A leucine sat at the heart of this site, a greasy patch on a helix otherwise rich in charged side chains. It belonged to a bacterial IclR-ED domain-containing protein, and the binder facing it was a nanobody. Every structure and outcome here was computed, with no binding experiment behind it.

Target: MISRIGSRAPAYCTAVGKALLSELPTEQVLELLKRIPLEKRTEMTITDPIKLLEELRITKERGYAVDNEEHEEGIKCYAALIRDYGGDVAGAISITGLCREFDRTEELKKPRTTLIKIAAEISRALGYANKERD

Starting nanobody: QVQLQESGGGLVQAGGSLRLSCAASAALSSNSVMGWYRQAPGKERAAAAAATYSGVTLAADSVKGRFTISRDNAKNTVYLQMNSLKPEDTAVYYCAADTGGRRFLAYWGQGTQVTVSS

Here is the predicted structure of the unmutated complex.
């Protein structure tokens, strides 16, 4: 499923939102985090702007974003970016579910690994050449 | 290759102040970010403060109001002024930087120890 850009959920606590934020230049992210309130939605919501910057750094390095109950208790989401020929973000895809189900099934069904592979396949179909490991 | 060198750590009484410095071995781009991370004994490394080349700054909630980050771009140096120090601030402090590319915080210093006695 291709996730919509501009979701109503706050970008700082959703997987798609964090994936997209991780693609901005670091100085632009810092400017945004200076201005926006990071309101708590759950006990897992990242509300410290410096901690969110670190989460975005990790997101970029590993190649996918995680919403670990940050938007809604008990709900986990993974997101990966789709890139066009020029390497620019063309969109995002995500998978959402109950934390218990994701934790139980990851070893068998590998939903995170599958999501990452599908995103890479769509990007290649759009002409993206993978220049670095994901 | 940019190298980062921290200085200014040491032992200080609670309530005291220290100023950390971090010099980069070469000029960083105008869209670079420099920052300070710290790692307390038995804890994960955590970001404390960051500054853009243009002077926009952020600080972690745990140090906001007590720590001030600043940059001197002519000297390729970032500073962390630490006031009202608490024993909880005891940590190794690391300088980090990126050059404004797609890689966050590609360069790290060796760290400087700050110890705050009660």
């Amino acid at each position: 499923m291709i996730s919509r850009i501009g979701s109503r959920a706050p970008a700082y606590c959703t997987a798609v939102g964090k994936a997209l934020l991780s693609e901005l230049p670091t100085e632009q992210v810092l400017e945004l985090l200076k201005r926006i309130p990071l309101e708590k939605r759950t006990e897992m919501t990242i509300t410290d702007p410096i901690k969110l910057l670190e989460e975005l750094r990790i997101t970029k390095e590993r190649g996918y974003a995680v919403d670990n109950e940050e938007h809604e208790e008990g709900i986990k989401c993974y997101a990966a970016l789709i890139r066009d020929y020029g390497g620019d973000v063309a969109g995002a895809i995500s998978i959402t579910g109950l934390c218990r189900e994701f934790d139980r099934t990851e070893e068998l069904k590998k939903p995170r690994t599958t999501l990452i592979k599908i995103a890479a396949e769509i990007s290649r179909a759009l002409g993206y050449a993978n220049k670095e490991r994901d | 290759q940019v190298q980062l060198q921290e200085s200014g750590g040491g032992l200080v009484q609670a309530g005291g102040s220290l100023r950390l410095s971090c010099a980069a071995s070469a000029a960083l781009s105008s869209n670079s970010v420099m920052g300070w991370y710290r790692q307390a004994p038995g804890k994960e490394r955590a970001a404390a403060a960051a500054a853009t080349y243009s002077g926009v700054t952020l600080a972690a909630d745990s140090v906001k109001g007590r720590f001030t980050i600043s940059r001197d771009n002519a000297k390729n140096t970032v500073y962390l002024q630490m006031n009202s120090l608490k024993p909880e601030d005891t940590a190794v402090y690391y300088c980090a930087a990126d050059t404004g590319g797609r890689r966050f915080l590609a360069y790290w210093g060796q760290g400087t120890q700050v110890t705050v006695s009660s």

Numbering runs sequentially along each chain, not by an antibody scheme. At the start, the binder's T52, V56 and L58, all in CDR2, gathered around that leucine, the target's L30. CDR3 reached the target's T26, R57, K60 and E132, while the framework met its D48, I50 and E54.

## L58->F/R102->Y

Upon L58->F/R102->Y, the complex was predicted to form less readily. The binder's L58 had nestled among the target's L30, L33, K34, P49 and I50, and R102 in CDR3 had made a backbone hydrogen bond to the target's K60. The mutant found no reliable pose. A ring may be too bulky at 58, though either swap could be responsible.

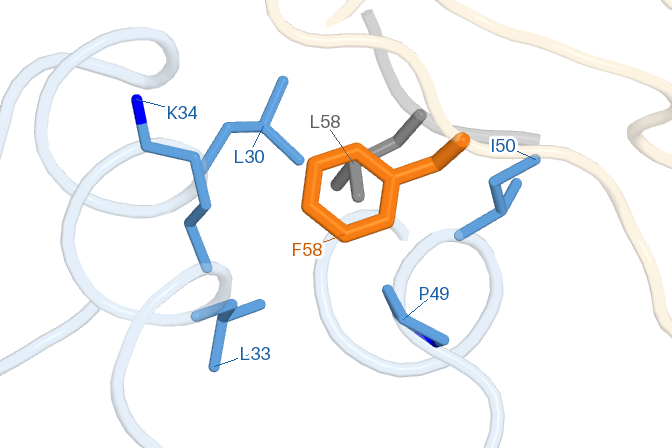
L58->F beside the target's L30, L33, K34, P49 and I50, with the old side chain gray, the new one orange and target residues blue. Dashes in these pictures mark polar contacts in a single prediction; the text counts only contacts that most of the models share.

## N31->V/S54->L/R103->N

With N31->V/S54->L/R103->N, the binder was expected to hold less tightly. N31 in CDR1 and S54 in CDR2 had grazed the target's E27 and E31, respectively, while R103 in CDR3 had formed a salt bridge with its E132. No convincing placement emerged. Greasy side chains beside glutamates are one possible cause.

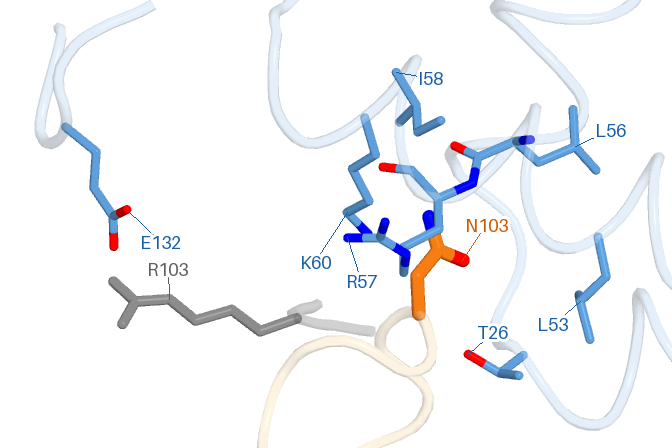
R103->N laid onto the earlier pose, with target residues including R57, K60 and E132.

## V56->N

Predicted binding suffered with V56->N. The valine had rested against the target's L30 and E31, and the mutant could not be docked with confidence. Asparagine is more polar and lacks valine's early branch, so it probably made a poorer cover for the leucine.

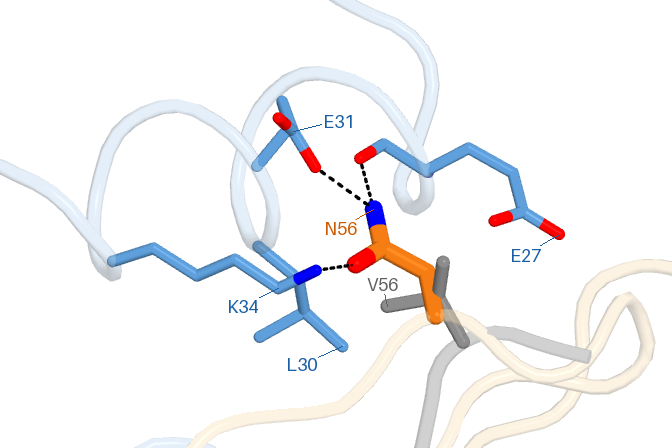
V56->N near the target's E27, L30, E31 and K34.

## T52->M/L58->Y

T52->M/L58->Y seemed to hurt modelled binding. The binder's T52 had lain against the target's E27 and L30, with L58 covering L30 too. Enlarging both may have crowded this patch, but the resulting pose was too uncertain to tell.

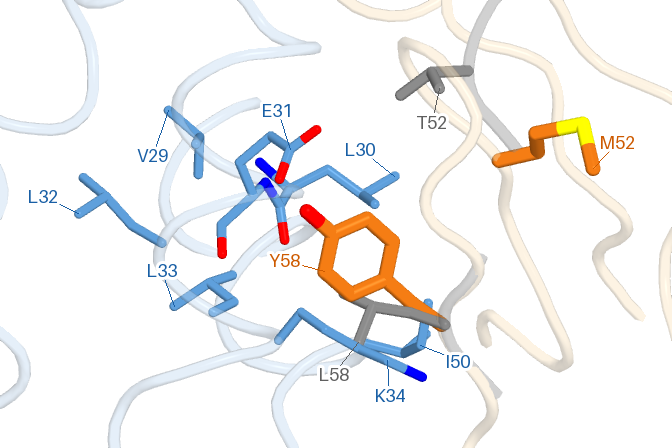
L58->Y and T52->M laid onto the earlier pose, near the target's L30, L33, K34 and I50.

## A59->S/F104->Y

After A59->S/F104->Y, the computed complex formed less readily. A59 in CDR2 had brushed the target's D48 and I50, and F104 in CDR3 had leaned on its R57 and K60. Each swap added a hydroxyl, which is costly to bury without a partner. With no trustworthy pose, that explanation remained a guess.

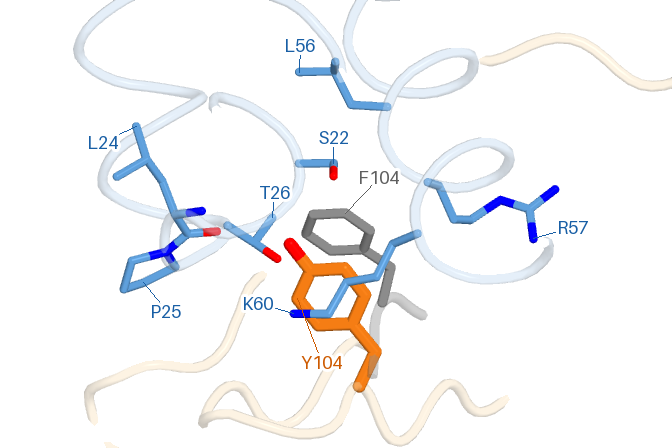
F104->Y laid onto the earlier pose, near the target's T26, L56, R57 and K60.

## T57->M/R103->K

With T57->M/R103->K, the binder was predicted to hold about as tightly. T57 in CDR2 had made a backbone hydrogen bond to the target's K34, and R103 had paired with its E132. Neither replacement kept a steady contact. The binder's V33 gained the target's L30, while L58 lost L33 and K34. The old polar links looked dispensable, and the working design stayed unchanged.

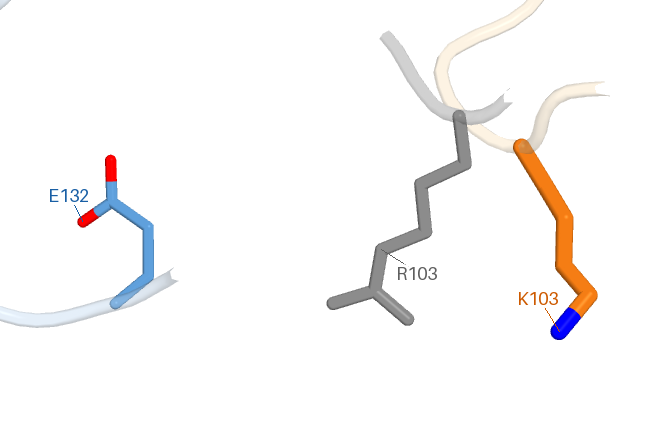
R103->K with the target's E132.

## L58->V/R103->I/F104->Y

For L58->V/R103->I/F104->Y, predicted binding declined. No dependable pose remained to replace the contacts of the binder's L58, R103 and F104. Valine may be too short to span the target's L30 and I50, but the tyrosine had also appeared in an earlier weaker mutant.

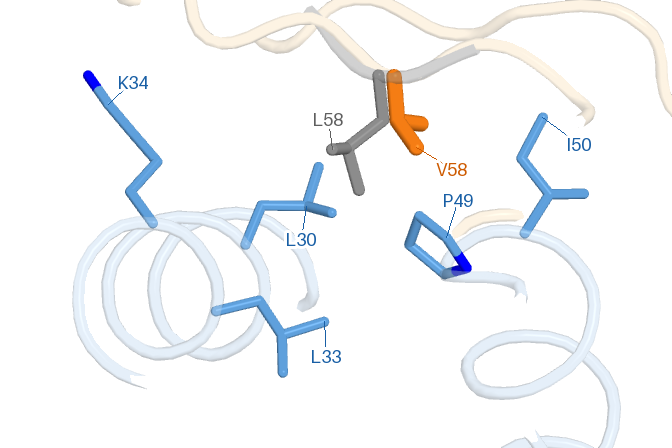
L58->V among the target's L30, L33, K34, P49 and I50.

## A50->S

A50->S looked harmful to computed binding. This CDR2 alanine had only skimmed the target's L30 and I50, yet serine left the binder without a credible placement. The hydroxyl may have been unwelcome in such nonpolar surroundings.

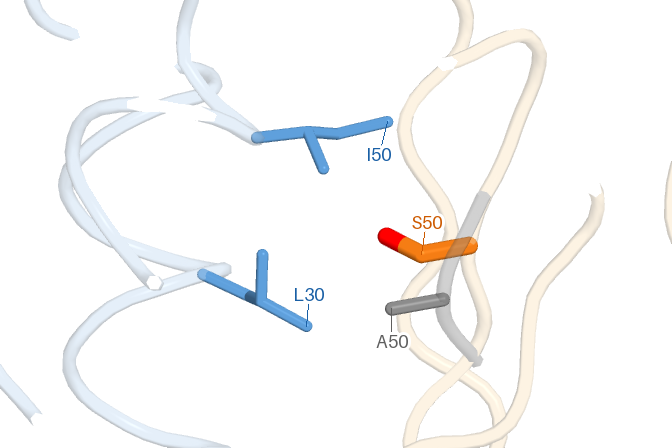
A50->S next to the target's L30 and I50.

## V56->T

Upon V56->T, the complex was predicted to form about as readily. Threonine kept valine's contacts with the target's L30 and E31 and also reached K34. Unlike asparagine, it shares valine's branched shape and retains a methyl group, which probably explains the tolerance. The working design kept valine.

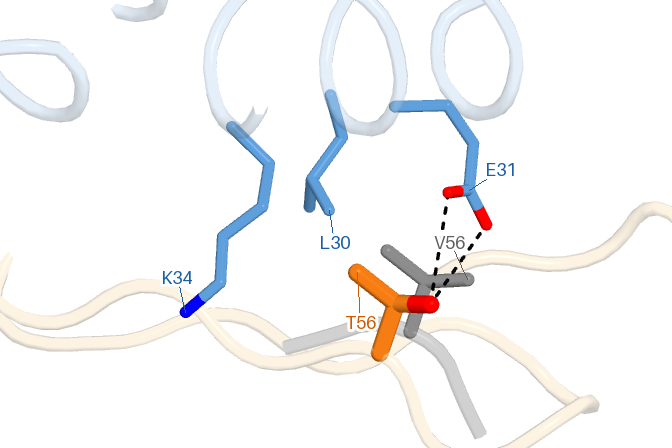
V56->T against the target's L30, E31 and K34.

## R103->Y

With R103->Y, the binder appeared to grip more tightly in the prediction. The salt bridge to the target's E132 disappeared, tyrosine found no lasting partner, and the binder's L58 slipped off the target's L33. These contacts do not explain the gain. The swap entered the working design.

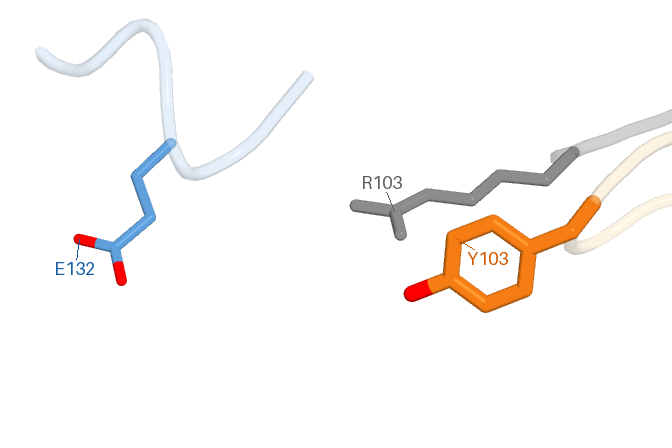
R103->Y with the target's E132.

## T52->S/F104->L/A106->E

Predicted binding improved with T52->S/F104->L/A106->E. Serine only grazed the target's E27 and L30, where threonine had packed. F104 had by now been resting on the target's T26 and R57, and leucine touched those and L53 lightly. Position 106 in CDR3 had no steady contact before or after, while the binder's L58 regained the target's L33. No swap could be credited alone, and all three were carried forward.

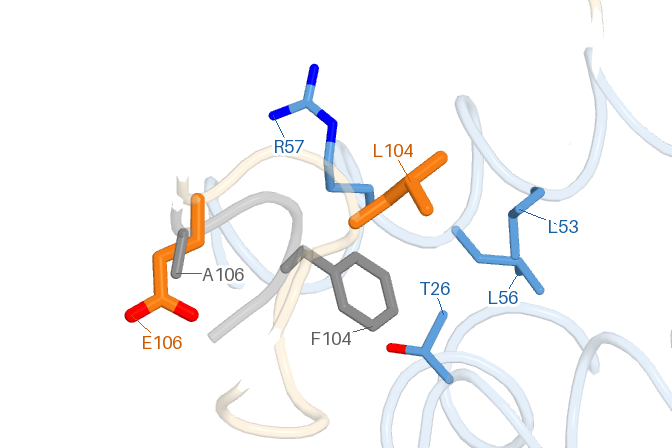
F104->L and A106->E near the target's T26, L53, L56 and R57.

## L58->K/L104->W

L58->K/L104->W seemed to hurt modelled binding badly, and no reliable pose survived. Lysine brought a charge to a largely nonpolar patch beside the target's own K34. Tryptophan added bulk where the binder's L104 had brushed the target's T26, L53 and R57. The misplaced charge is a plausible culprit, but it was not tested alone.

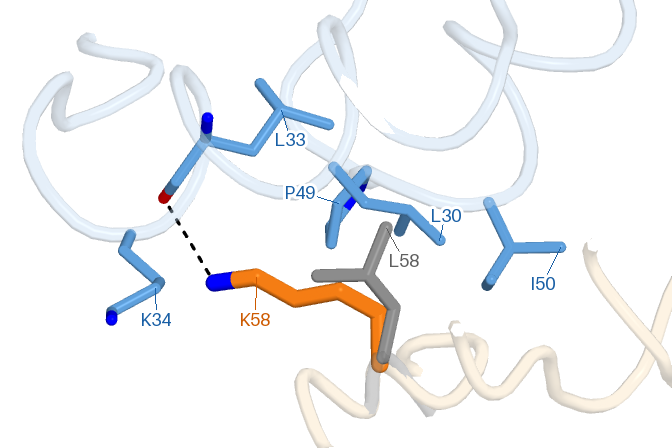
L58->K amid the target's L30, L33, K34, P49 and I50.

## S52->A/L104->Y

Upon S52->A/L104->Y, the complex was expected to form less readily. Alanine packed against the target's E27 and tyrosine against its T26 and R57, where the old residues had made only glancing contact. Closer packing was evidently not enough. Losing a hydroxyl near E27, or adding one at 104, may have offset it.

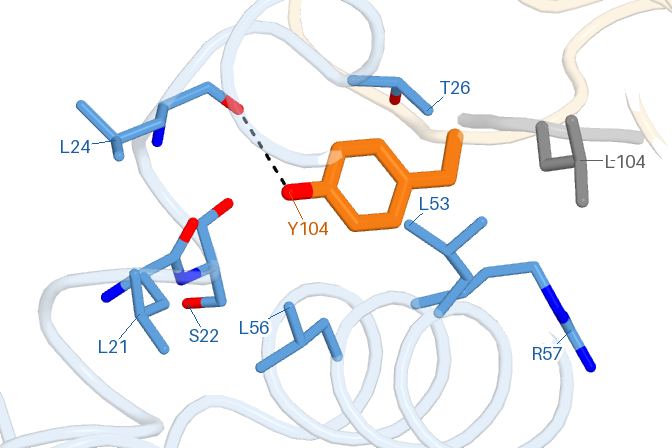
L104->Y near the target's T26, L53, L56 and R57.

## G100->L/L104->F

With G100->L/L104->F, the binder was predicted to hold more tightly. The restored phenylalanine lay against the target's K60, trading away leucine's light touches on T26, L53 and R57. Position 100 had no steady contact either way, though replacing glycine might have stiffened CDR3. Both swaps joined the working design.

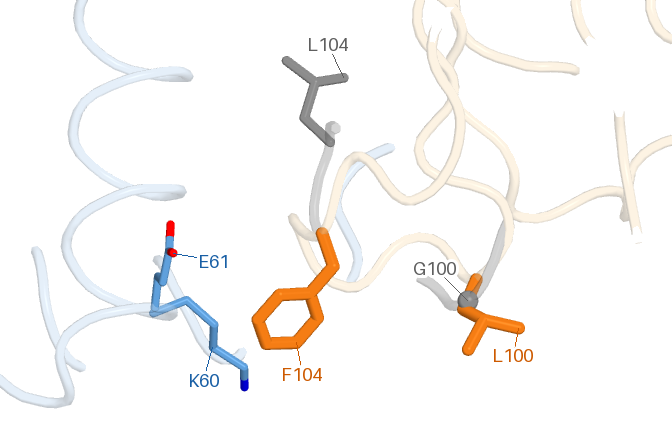
L104->F and G100->L with the target's K60 and E61, the old binder laid onto the new pose.

## D98->F/T99->S

Computed binding improved with D98->F/T99->S. In CDR3, D98 had hydrogen-bonded to the target's T26, whereas phenylalanine settled on L53 and R57, whose leucine side chain and long arginine stem suit a ring. S99 brushed T26, which threonine had not steadily reached. The pose shifted too: the binder's N31 took over hydrogen bonding to T26 from G101, and S52 stopped packing on the target's E27. Both swaps were kept, with their separate contributions unknown.

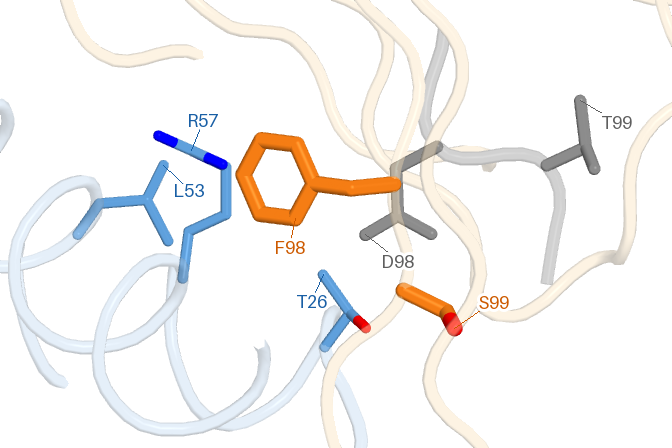
D98->F and T99->S near the target's T26, L53 and R57.

## What this target wants

The best design combined T52->S/D98->F/T99->S/G100->L/R103->Y/A106->E. Its predicted binding was far better than the start's, with a confidently modelled interface.

Final nanobody: QVQLQESGGGLVQAGGSLRLSCAASAALSSNSVMGWYRQAPGKERAAAAAASYSGVTLAADSVKGRFTISRDNAKNTVYLQMNSLKPEDTAVYYCAAFSLGRYFLEYWGQGTQVTVSS

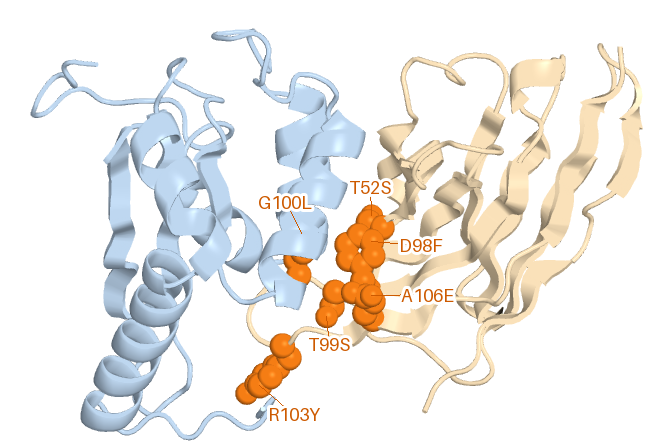
The final complex, with the target pale blue, the binder pale orange and side chains that differ from the start as orange spheres.

The predictions favored nonpolar cover for the target's helices. In the final model, the binder's V33 and V56 covered the target's L30, L58 lay against L33, K34, P49, I50 and L53, and A47 met I50. From CDR3, F98 rested on the target's L53 and R57, L100 now reached T26, V29 and L56, and F104 lay along R57, K60 and E61.

Polar partners surrounded that core. The binder's N31 hydrogen-bonded to the target's T26, S52 and S54 to E27, and Y37 to E54. The binder's R102 and E106 formed salt bridges with the target's D88 and R57, respectively, while the starting bridge to E132 was expendable.

On the binder, the predictions favored keeping alanine at 50 and a compact, branched side chain at 56, and avoiding serine and asparagine there, respectively. They also favored leucine at 58 and phenylalanine or leucine at 104. Every mutant that replaced L58, or put tyrosine or tryptophan at 104, fared worse, although those swaps always came with others.